# Editing a minibinder against an Enterococcus DUF1642 protein

The starting design is a 76-residue minibinder that rests two helices against a DUF1642 domain-containing protein from Enterococcus. All structures and outcomes here are computed predictions, unverified by experiment.

Target sequence: MNKQELIDELKRISLEKQHKALTHPESKNYYEGMVMAYSQVVHMVNTVLKLDEPKKPVVPKFVAEWFEDNKDDLEFPIWELCVDSYGFKDEHGMLNWIQQSENNPIETLIRMKDGYEVEKSRWVVNEGDLVIRKGEHEAKVYFVESVDDDGILLVNGIKDEFFTDLDERSVGEESINYFYENFRLLAKKENLEVEKVEV

Starting binder: MTERQKELKKRAMEELDEMLENPEEFGVSEEEVERIKEVKEIVEKTDDYKVFRDALIFPARVVVRYLEALEEAENQ

Structure prediction before any mutation:
Amino acid sequence: MNKQELIDELKRISLEKQHKALTHPESKNYYEGMVMAYSQVVHMVNTVLKLDEPKKPVVPKFVAEWFEDNKDDLEFPIWELCVDSYGFKDEHGMLNWIQQSENNPIETLIRMKDGYEVEKSRWVVNEGDLVIRKGEHEAKVYFVESVDDDGILLVNGIKDEFFTDLDERSVGEESINYFYENFRLLAKKENLEVEKVEV
Amino acid sequence: MTERQKELKKRAMEELDEMLENPEEFGVSEEEVERIKEVKEIVEKTDDYKVFRDALIFPARVVVRYLEALEEAENQ
Repeated sequence: MNKQELIDELKRISLEKQHKALTHPESKNYYEGMVMAYSQVVHMVNTVLKLDEPKKPVVPKFVAEWFEDNKDDLEFPIWELCVDSYGFKDEHGMLNWIQQSENNPIETLIRMKDGYEVEKSRWVVNEGDLVIRKGEHEAKVYFVESVDDDGILLVNGIKDEFFTDLDERSVGEESINYFYENFRLLAKKENLEVEKVEV
Repeated sequence: MTERQKELKKRAMEELDEMLENPEEFGVSEEEVERIKEVKEIVEKTDDYKVFRDALIFPARVVVRYLEALEEAENQ
């Protein structure tokens, strides 16, 4: 049974219970409770099914840059990539990317004409790194005290900031995504050991 | 033309010949065959990359159409 068949079956059962609620008044609350439960399950399955719906392609930055340079007459540059295995400089991995069939490269490039998103280049913070909130003076640096499955703890001698996805904080200004979007790496731990970054 | 462009010309001539030899495999109509023959003459004789590229726009569309079809078949 595929996902759509499961959804159709759950909807059929919900409709059946709704009908029984109307035709069996002595058990109406029981059947209405079942309708609500099946409706919640259908909603959950539909959420997963929406993840299966066609979405805008998400591509590496170098694919997006190539596309923007070539989109006005896309088929010739695609052909050129597919046949030019000699003498072509693959500085950004475009030739390698188009050769990986798991990328569905031809379909992906064609679909990008209708809109696409670029993979975010997410830097990786480590314990001992120095970071700063974007737009702040470099003197207001945070030390990365810990990074684990629970979250990222920053300290600066004035206050601590903790970023986590474990609970309701996963949405908003305490989330891991908010940290990566609003902070930048100032110095990696290993560079601090070789160079005295400050103080 | 650079050495890379000369290699592209060689590959292009090979692709044009394959489409003319096996038009049904590439989904090429009899009308398209005549256009490809005209392109082949231009591509073979030119040393100007702009002329080469402009002439190849149509055959490149045929090849990409074919590659898209192969990709869809592999995803079945």

The binder's helix 3 runs from target Phe76 and Trp79 to target Asn104, Ile106 and Glu107. Helix 1 lies over target Trp79, Glu80 and Val83, with its Arg4 forming salt bridges to target Glu80 and Asp84. Each mutant is built on, and compared with, the best binder so far: the incumbent.

## p.Ala60Phe

Binder Ala60, in helix 3, sits against target Phe76 and Trp79. Does p.Ala60Phe enhance predicted binding?

Result: No, it reduces it. The mutant cannot be placed reliably on the target, perhaps because the ring needs more room than this site offers.

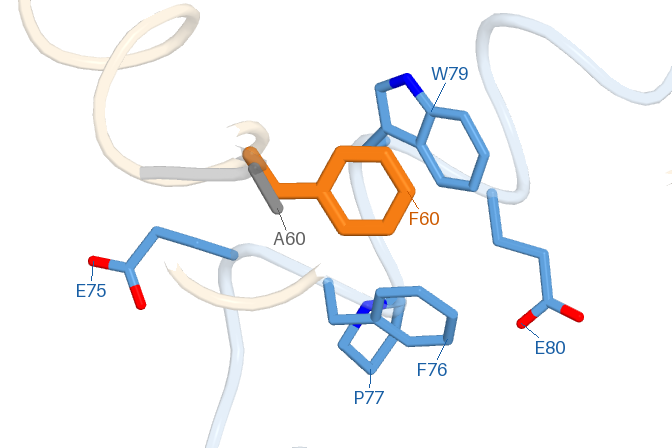
The p.Ala60Phe mutant laid onto the earlier pose, with the old side chain gray, the new one orange and target residues, including Phe76 and Trp79, blue. In every panel, a dashed line is a polar contact in that particular model; the text counts only contacts that most of the models share.

## p.Glu68Leu

Further along helix 3, binder Glu68 touches target Ile106. What is the modelled outcome of p.Glu68Leu?

Result: An improvement, and the edit is kept. Leu68 contacts target Ile106 and Glu107. It probably suits the nonpolar isoleucine better while removing a negative charge near the glutamate.

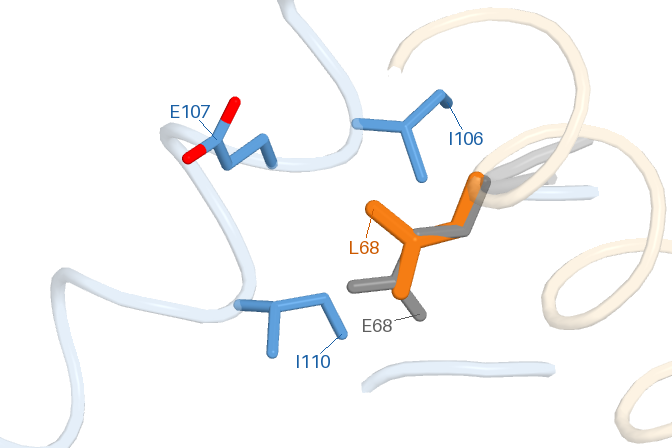
The p.Glu68Leu edit beside target Ile106, Glu107 and Ile110.

## p.Val63Phe

Binder Val63, in helix 3, leans on target Trp79. What affinity change is expected for p.Val63Phe?

Result: An increase, making this the incumbent. Phe63 spans target Trp79 and Cys82, and binder Phe52 also reaches that tryptophan. The larger side chain likely buries more nonpolar surface.

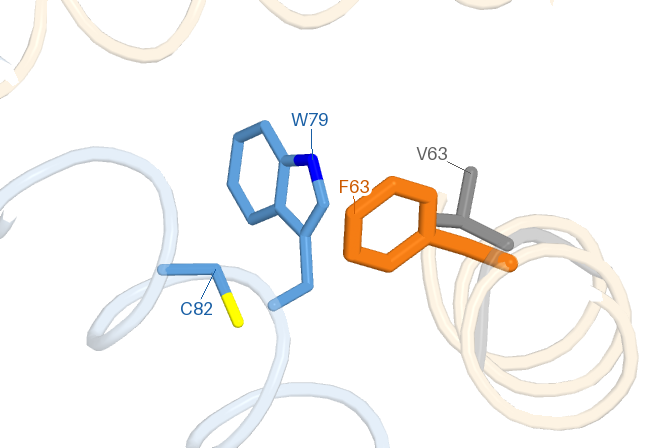
The p.Val63Phe edit with target Trp79 and Cys82.

## p.Leu67Val

In the incumbent's helix 3, Leu67 rests on target Ile106. Where is p.Leu67Val predicted to land?

Result: Below the incumbent. Val67 still touches target Ile106, so the contacts do not explain the drop. Valine's weaker preference for helices may contribute.

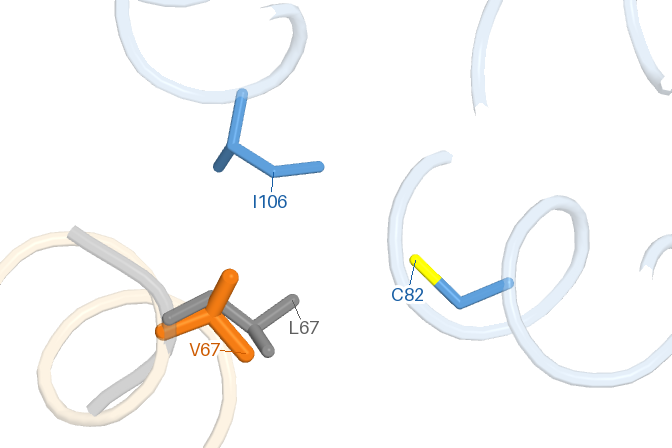
The p.Leu67Val edit near target Cys82 and Ile106.

## p.Glu15Arg

Binder Glu15, in helix 1, only grazes target Trp79. Should p.Glu15Arg be a priority to make?

Result: No, predicted binding falls. Binder Arg15 and Ala60 both gain contact with target Trp79, but binder Leu8 and Phe52 lose it, and Leu8 also leaves target Val83. The losses may outweigh the gains.

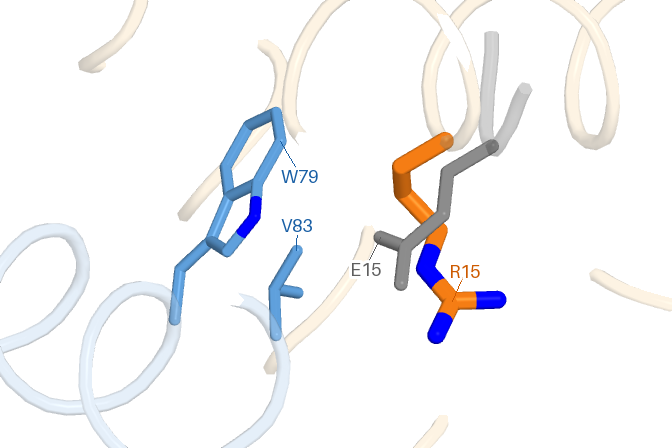
The p.Glu15Arg edit with target Trp79 and Val83.

## p.Phe63Ile

Binder Phe63 covers target Trp79 and Cys82. Would predicted binding suffer with p.Phe63Ile?

Result: No, it would hold about steady, and the incumbent stays. Ile63 keeps only target Trp79, and binder Ala60 loses target Glu75. Apparently neither an aromatic ring nor the cysteine contact is essential here.

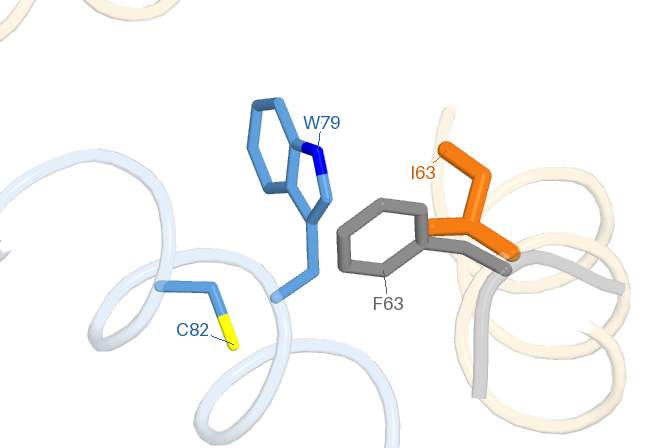
The p.Phe63Ile edit beside target Trp79 and Cys82.

## p.Phe63Met/p.Glu71Asp

While binder Phe63 meets target Trp79 and Cys82, binder Glu71, late in helix 3, touches target Asn104 and Ile106. It also hydrogen-bonds to the target backbone at Ile106 and Glu107, despite the latter's like charge. Does p.Phe63Met/p.Glu71Asp enhance modelled binding?

Result: No, it reduces it sharply, leaving no dependable pose. Aspartate may be too short for those hydrogen bonds, and methionine too flexible to pack firmly, but their effects cannot be separated.

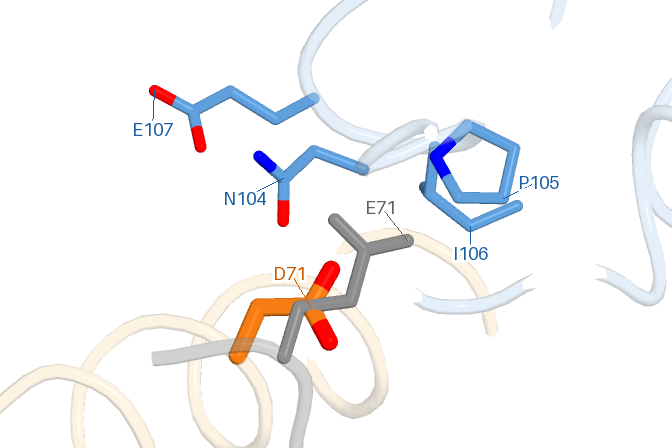
The p.Glu71Asp edit with target Asn104, Ile106 and Glu107.

## p.Val64Asp

Binder Val64, in helix 3, nestles among target Glu75, Ile78 and Ile110. What is the predicted outcome of p.Val64Asp?

Result: A large reduction, with the binder's placement uncertain. Burying a carboxylate against two isoleucines, next to another acid, is probably costly.

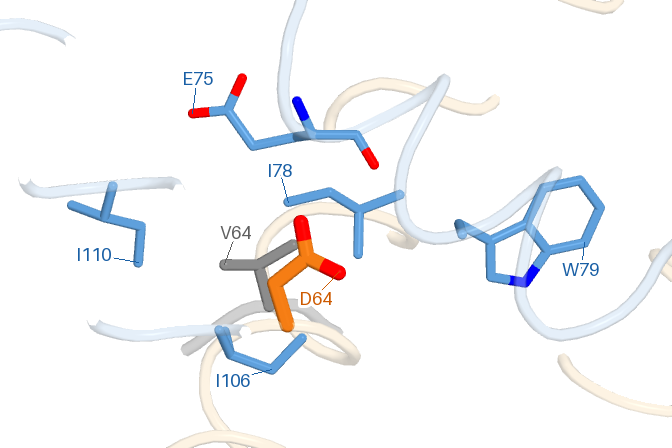
The p.Val64Asp edit among target Glu75, Ile78 and Ile110.

## p.Glu15Tyr/p.Asn75Arg

Binder Glu15 brushes target Trp79, and binder Asn75, at the end of helix 3, brushes target Asn104. What affinity change is expected for p.Glu15Tyr/p.Asn75Arg?

Result: None to speak of, so neither edit is kept. Tyr15 lies against target Trp79 and Val83, and Arg75 forms a salt bridge with target Glu107. Added contacts do not guarantee a better design.

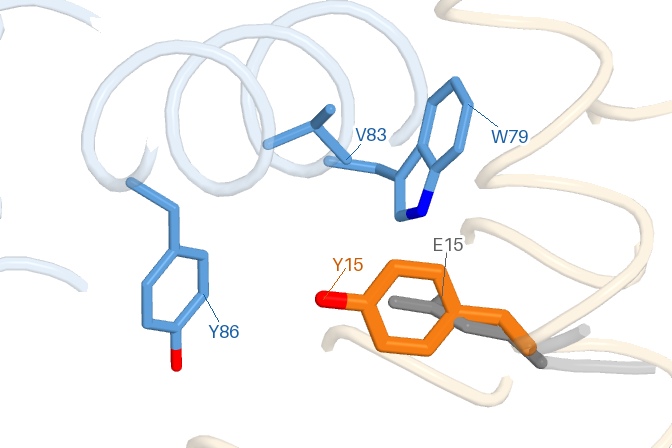
The p.Glu15Tyr edit near target Trp79, Val83 and Tyr86.

## p.Ala60Phe on the current incumbent

With Phe63 and Leu68 in the binder, its Ala60 touches target Glu75 and Phe76. Where is p.Ala60Phe predicted to land now?

Result: Below the incumbent again. Binder Phe60 and Arg11 reach target Trp79, but binder Phe52 loses it, and binder Leu8 loses target Val83. Bulk here seems to disturb the surrounding packing.

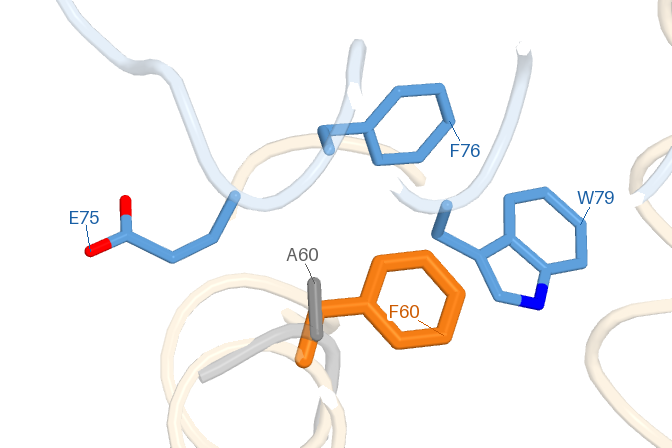
The p.Ala60Phe edit with target Glu75, Phe76 and Trp79.

## p.Ile57Asn/p.Ala60Lys

In helix 3, binder Ile57 skims target Asp73, while binder Ala60 meets target Glu75 and Phe76. Does p.Ile57Asn/p.Ala60Lys deserve priority?

Result: No, predicted binding falls steeply, and no trustworthy pose emerges. Lysine may be too long for the site despite the nearby acids, though asparagine could also weaken the helix.

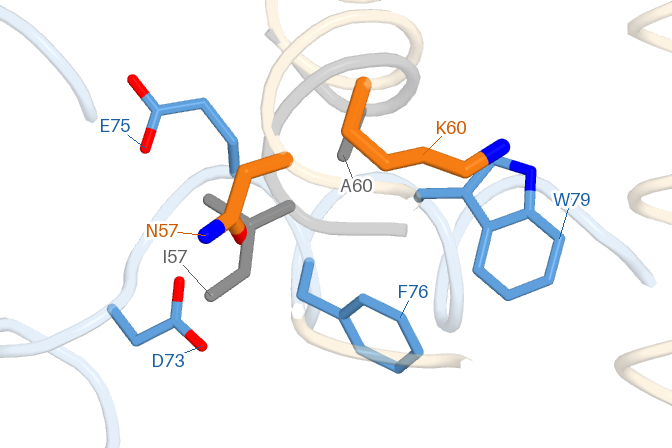
The p.Ile57Asn/p.Ala60Lys edits near target Asp73, Glu75, Phe76 and Trp79.

## p.Ala60Val/p.Glu71Lys

Binder Ala60 sits on target Glu75 and Phe76, and binder Glu71 holds the target backbone at Ile106 and Glu107. Would modelled binding suffer with p.Ala60Val/p.Glu71Lys?

Result: Yes, and the pose shifts. Val60 adds target Trp79, while Lys71 keeps target Asn104 but bonds to the backbone of target Ser101 instead. Binder Phe63 loses target Cys82, and binder Val64 loses target Ile78. Crowding, the lost hydrogen bonds or both could be responsible.

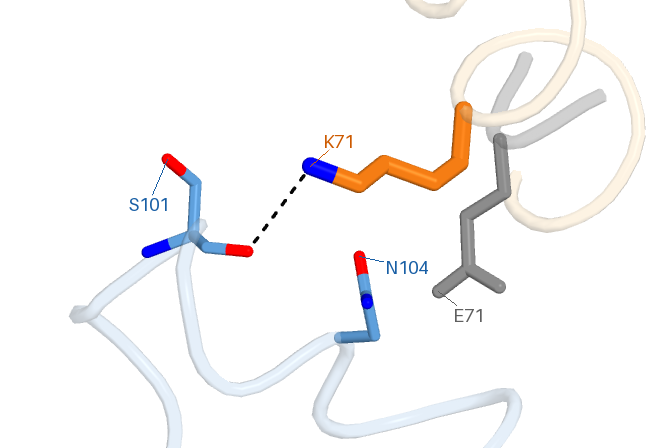
The p.Glu71Lys edit with target Ser101 and Asn104, the old binder laid onto the new pose.

## p.Ala12Val/p.Glu72Arg

Binder Ala12, in helix 1, touches target Trp79, while binder Glu72, in helix 3, has no consistent partner on the target. What affinity change is expected for p.Ala12Val/p.Glu72Arg?

Result: An increase, and both edits carry forward. Val12 stays on target Trp79, which gains binder Pro59 and Ala60 and loses binder Leu8 and Phe52. Binder Arg4 trades its salt bridge with target Glu80 for contact with target Phe88, and Arg72 just reaches target Glu107. Either the repacking or the more complementary charge might explain the gain.

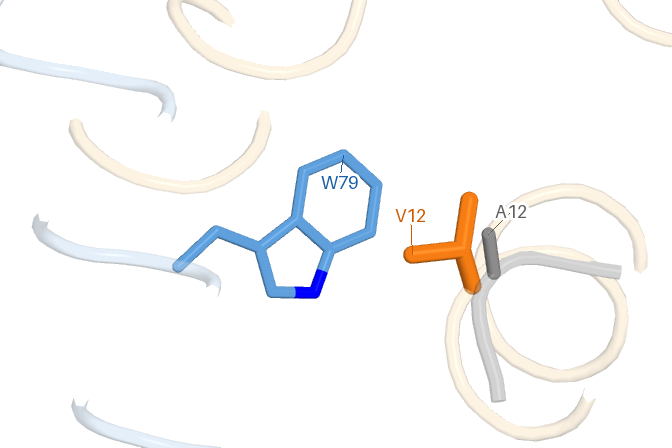
The p.Ala12Val edit beside target Trp79.

## p.Glu15Thr/p.Leu67Asn

Binder Glu15 now rests on target Trp79, and binder Leu67 on target Ile106. Where is p.Glu15Thr/p.Leu67Asn predicted to land?

Result: Above the incumbent, which it replaces. Thr15 keeps target Trp79, Asn67 only grazes target Ile106, and binder Phe63 recovers a lapsed contact with target Cys82. The cause is unclear: neither edit is tested alone, and earlier mutants that removed the charge of Glu15 brought no gain.

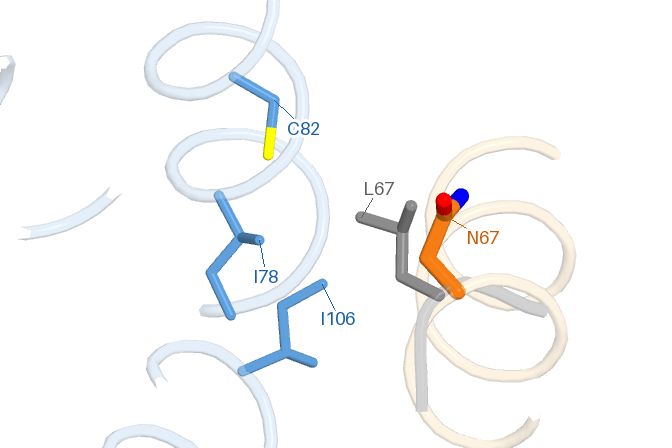
The p.Leu67Asn edit near target Ile78, Cys82 and Ile106.

## p.Val12Ile/p.Phe63Met

Binder Val12 and Phe63 both touch target Trp79, with Phe63 also on target Cys82. Is p.Val12Ile/p.Phe63Met worth prioritizing?

Result: No, predicted binding falls a long way. Ile12 adds target Phe76, but Met63 loses target Cys82 and binder Val64 loses target Ile110. Both mutants carrying Met63 fare very poorly, which makes it a suspect without isolating it. Losing the cysteine contact is unlikely to be the whole reason, since Ile63 tolerates that.

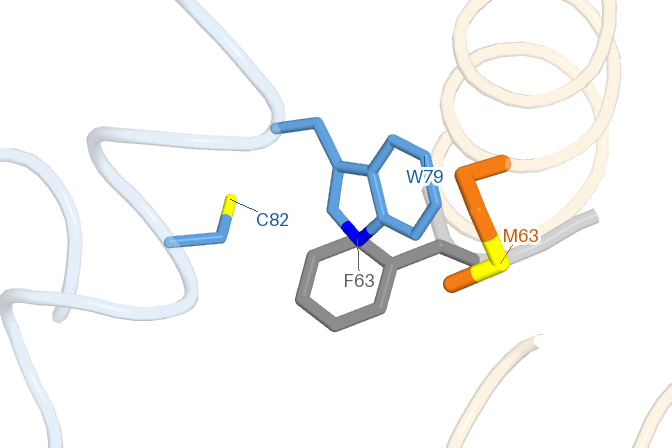
The p.Phe63Met edit with target Trp79 and Cys82.

## p.Glu71Gln

Binder Glu71 still lies against target Asn104 and Ile106, bonding to the target backbone at Ile106 and Glu107. Would predicted binding suffer with p.Glu71Gln?

Result: Yes. Gln71 retains only the hydrogen bond to target Ile106. A carboxylate can accept hydrogen bonds on both oxygens, which likely outweighs any repulsion from target Glu107.

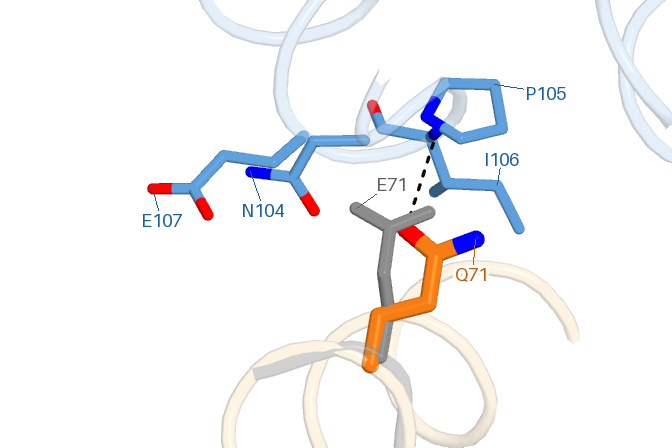
The p.Glu71Gln edit beside target Asn104, Ile106 and Glu107.

## The best design

The last incumbent carries p.Ala12Val/p.Glu15Thr/p.Val63Phe/p.Leu67Asn/p.Glu68Leu/p.Glu72Arg and is predicted to bind far better than the start. In its confidently modelled interface, binder Arg72 forms a salt bridge with target Glu107.

Final binder: MTERQKELKKRVMETLDEMLENPEEFGVSEEEVERIKEVKEIVEKTDDYKVFRDALIFPARVFVRYNLALERAENQ

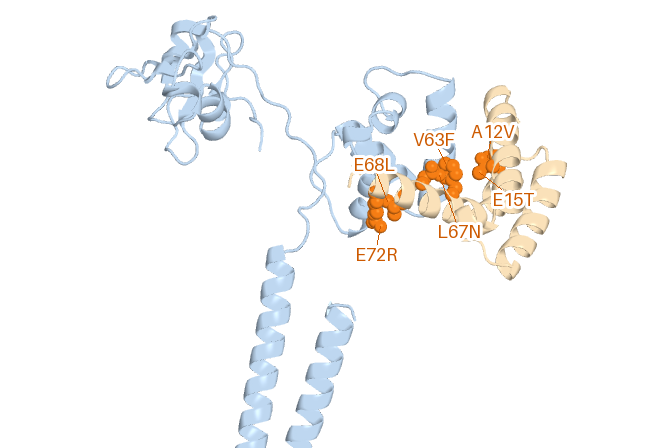
The final complex, with the target pale blue, the binder pale orange and the changed side chains as orange spheres.

## What this target wants

The predictions favor a largely nonpolar binder face around target Phe76 and Trp79. On the binder, that means a small alanine at 60, phenylalanine or isoleucine at 63, and valine at 64 against target Ile78 and Ile110. Toward target Ile106 and Glu107, they favor a nonpolar leucine at 68 and a glutamate at 71 to grip the backbone. Binder Val12 with Arg72, and Thr15 with Asn67, are supported only as pairs.

They argue against bulk at binder position 60, an acid at 64, arginine at 15, valine at 67, replacing Glu71 and, less certainly, methionine at 63.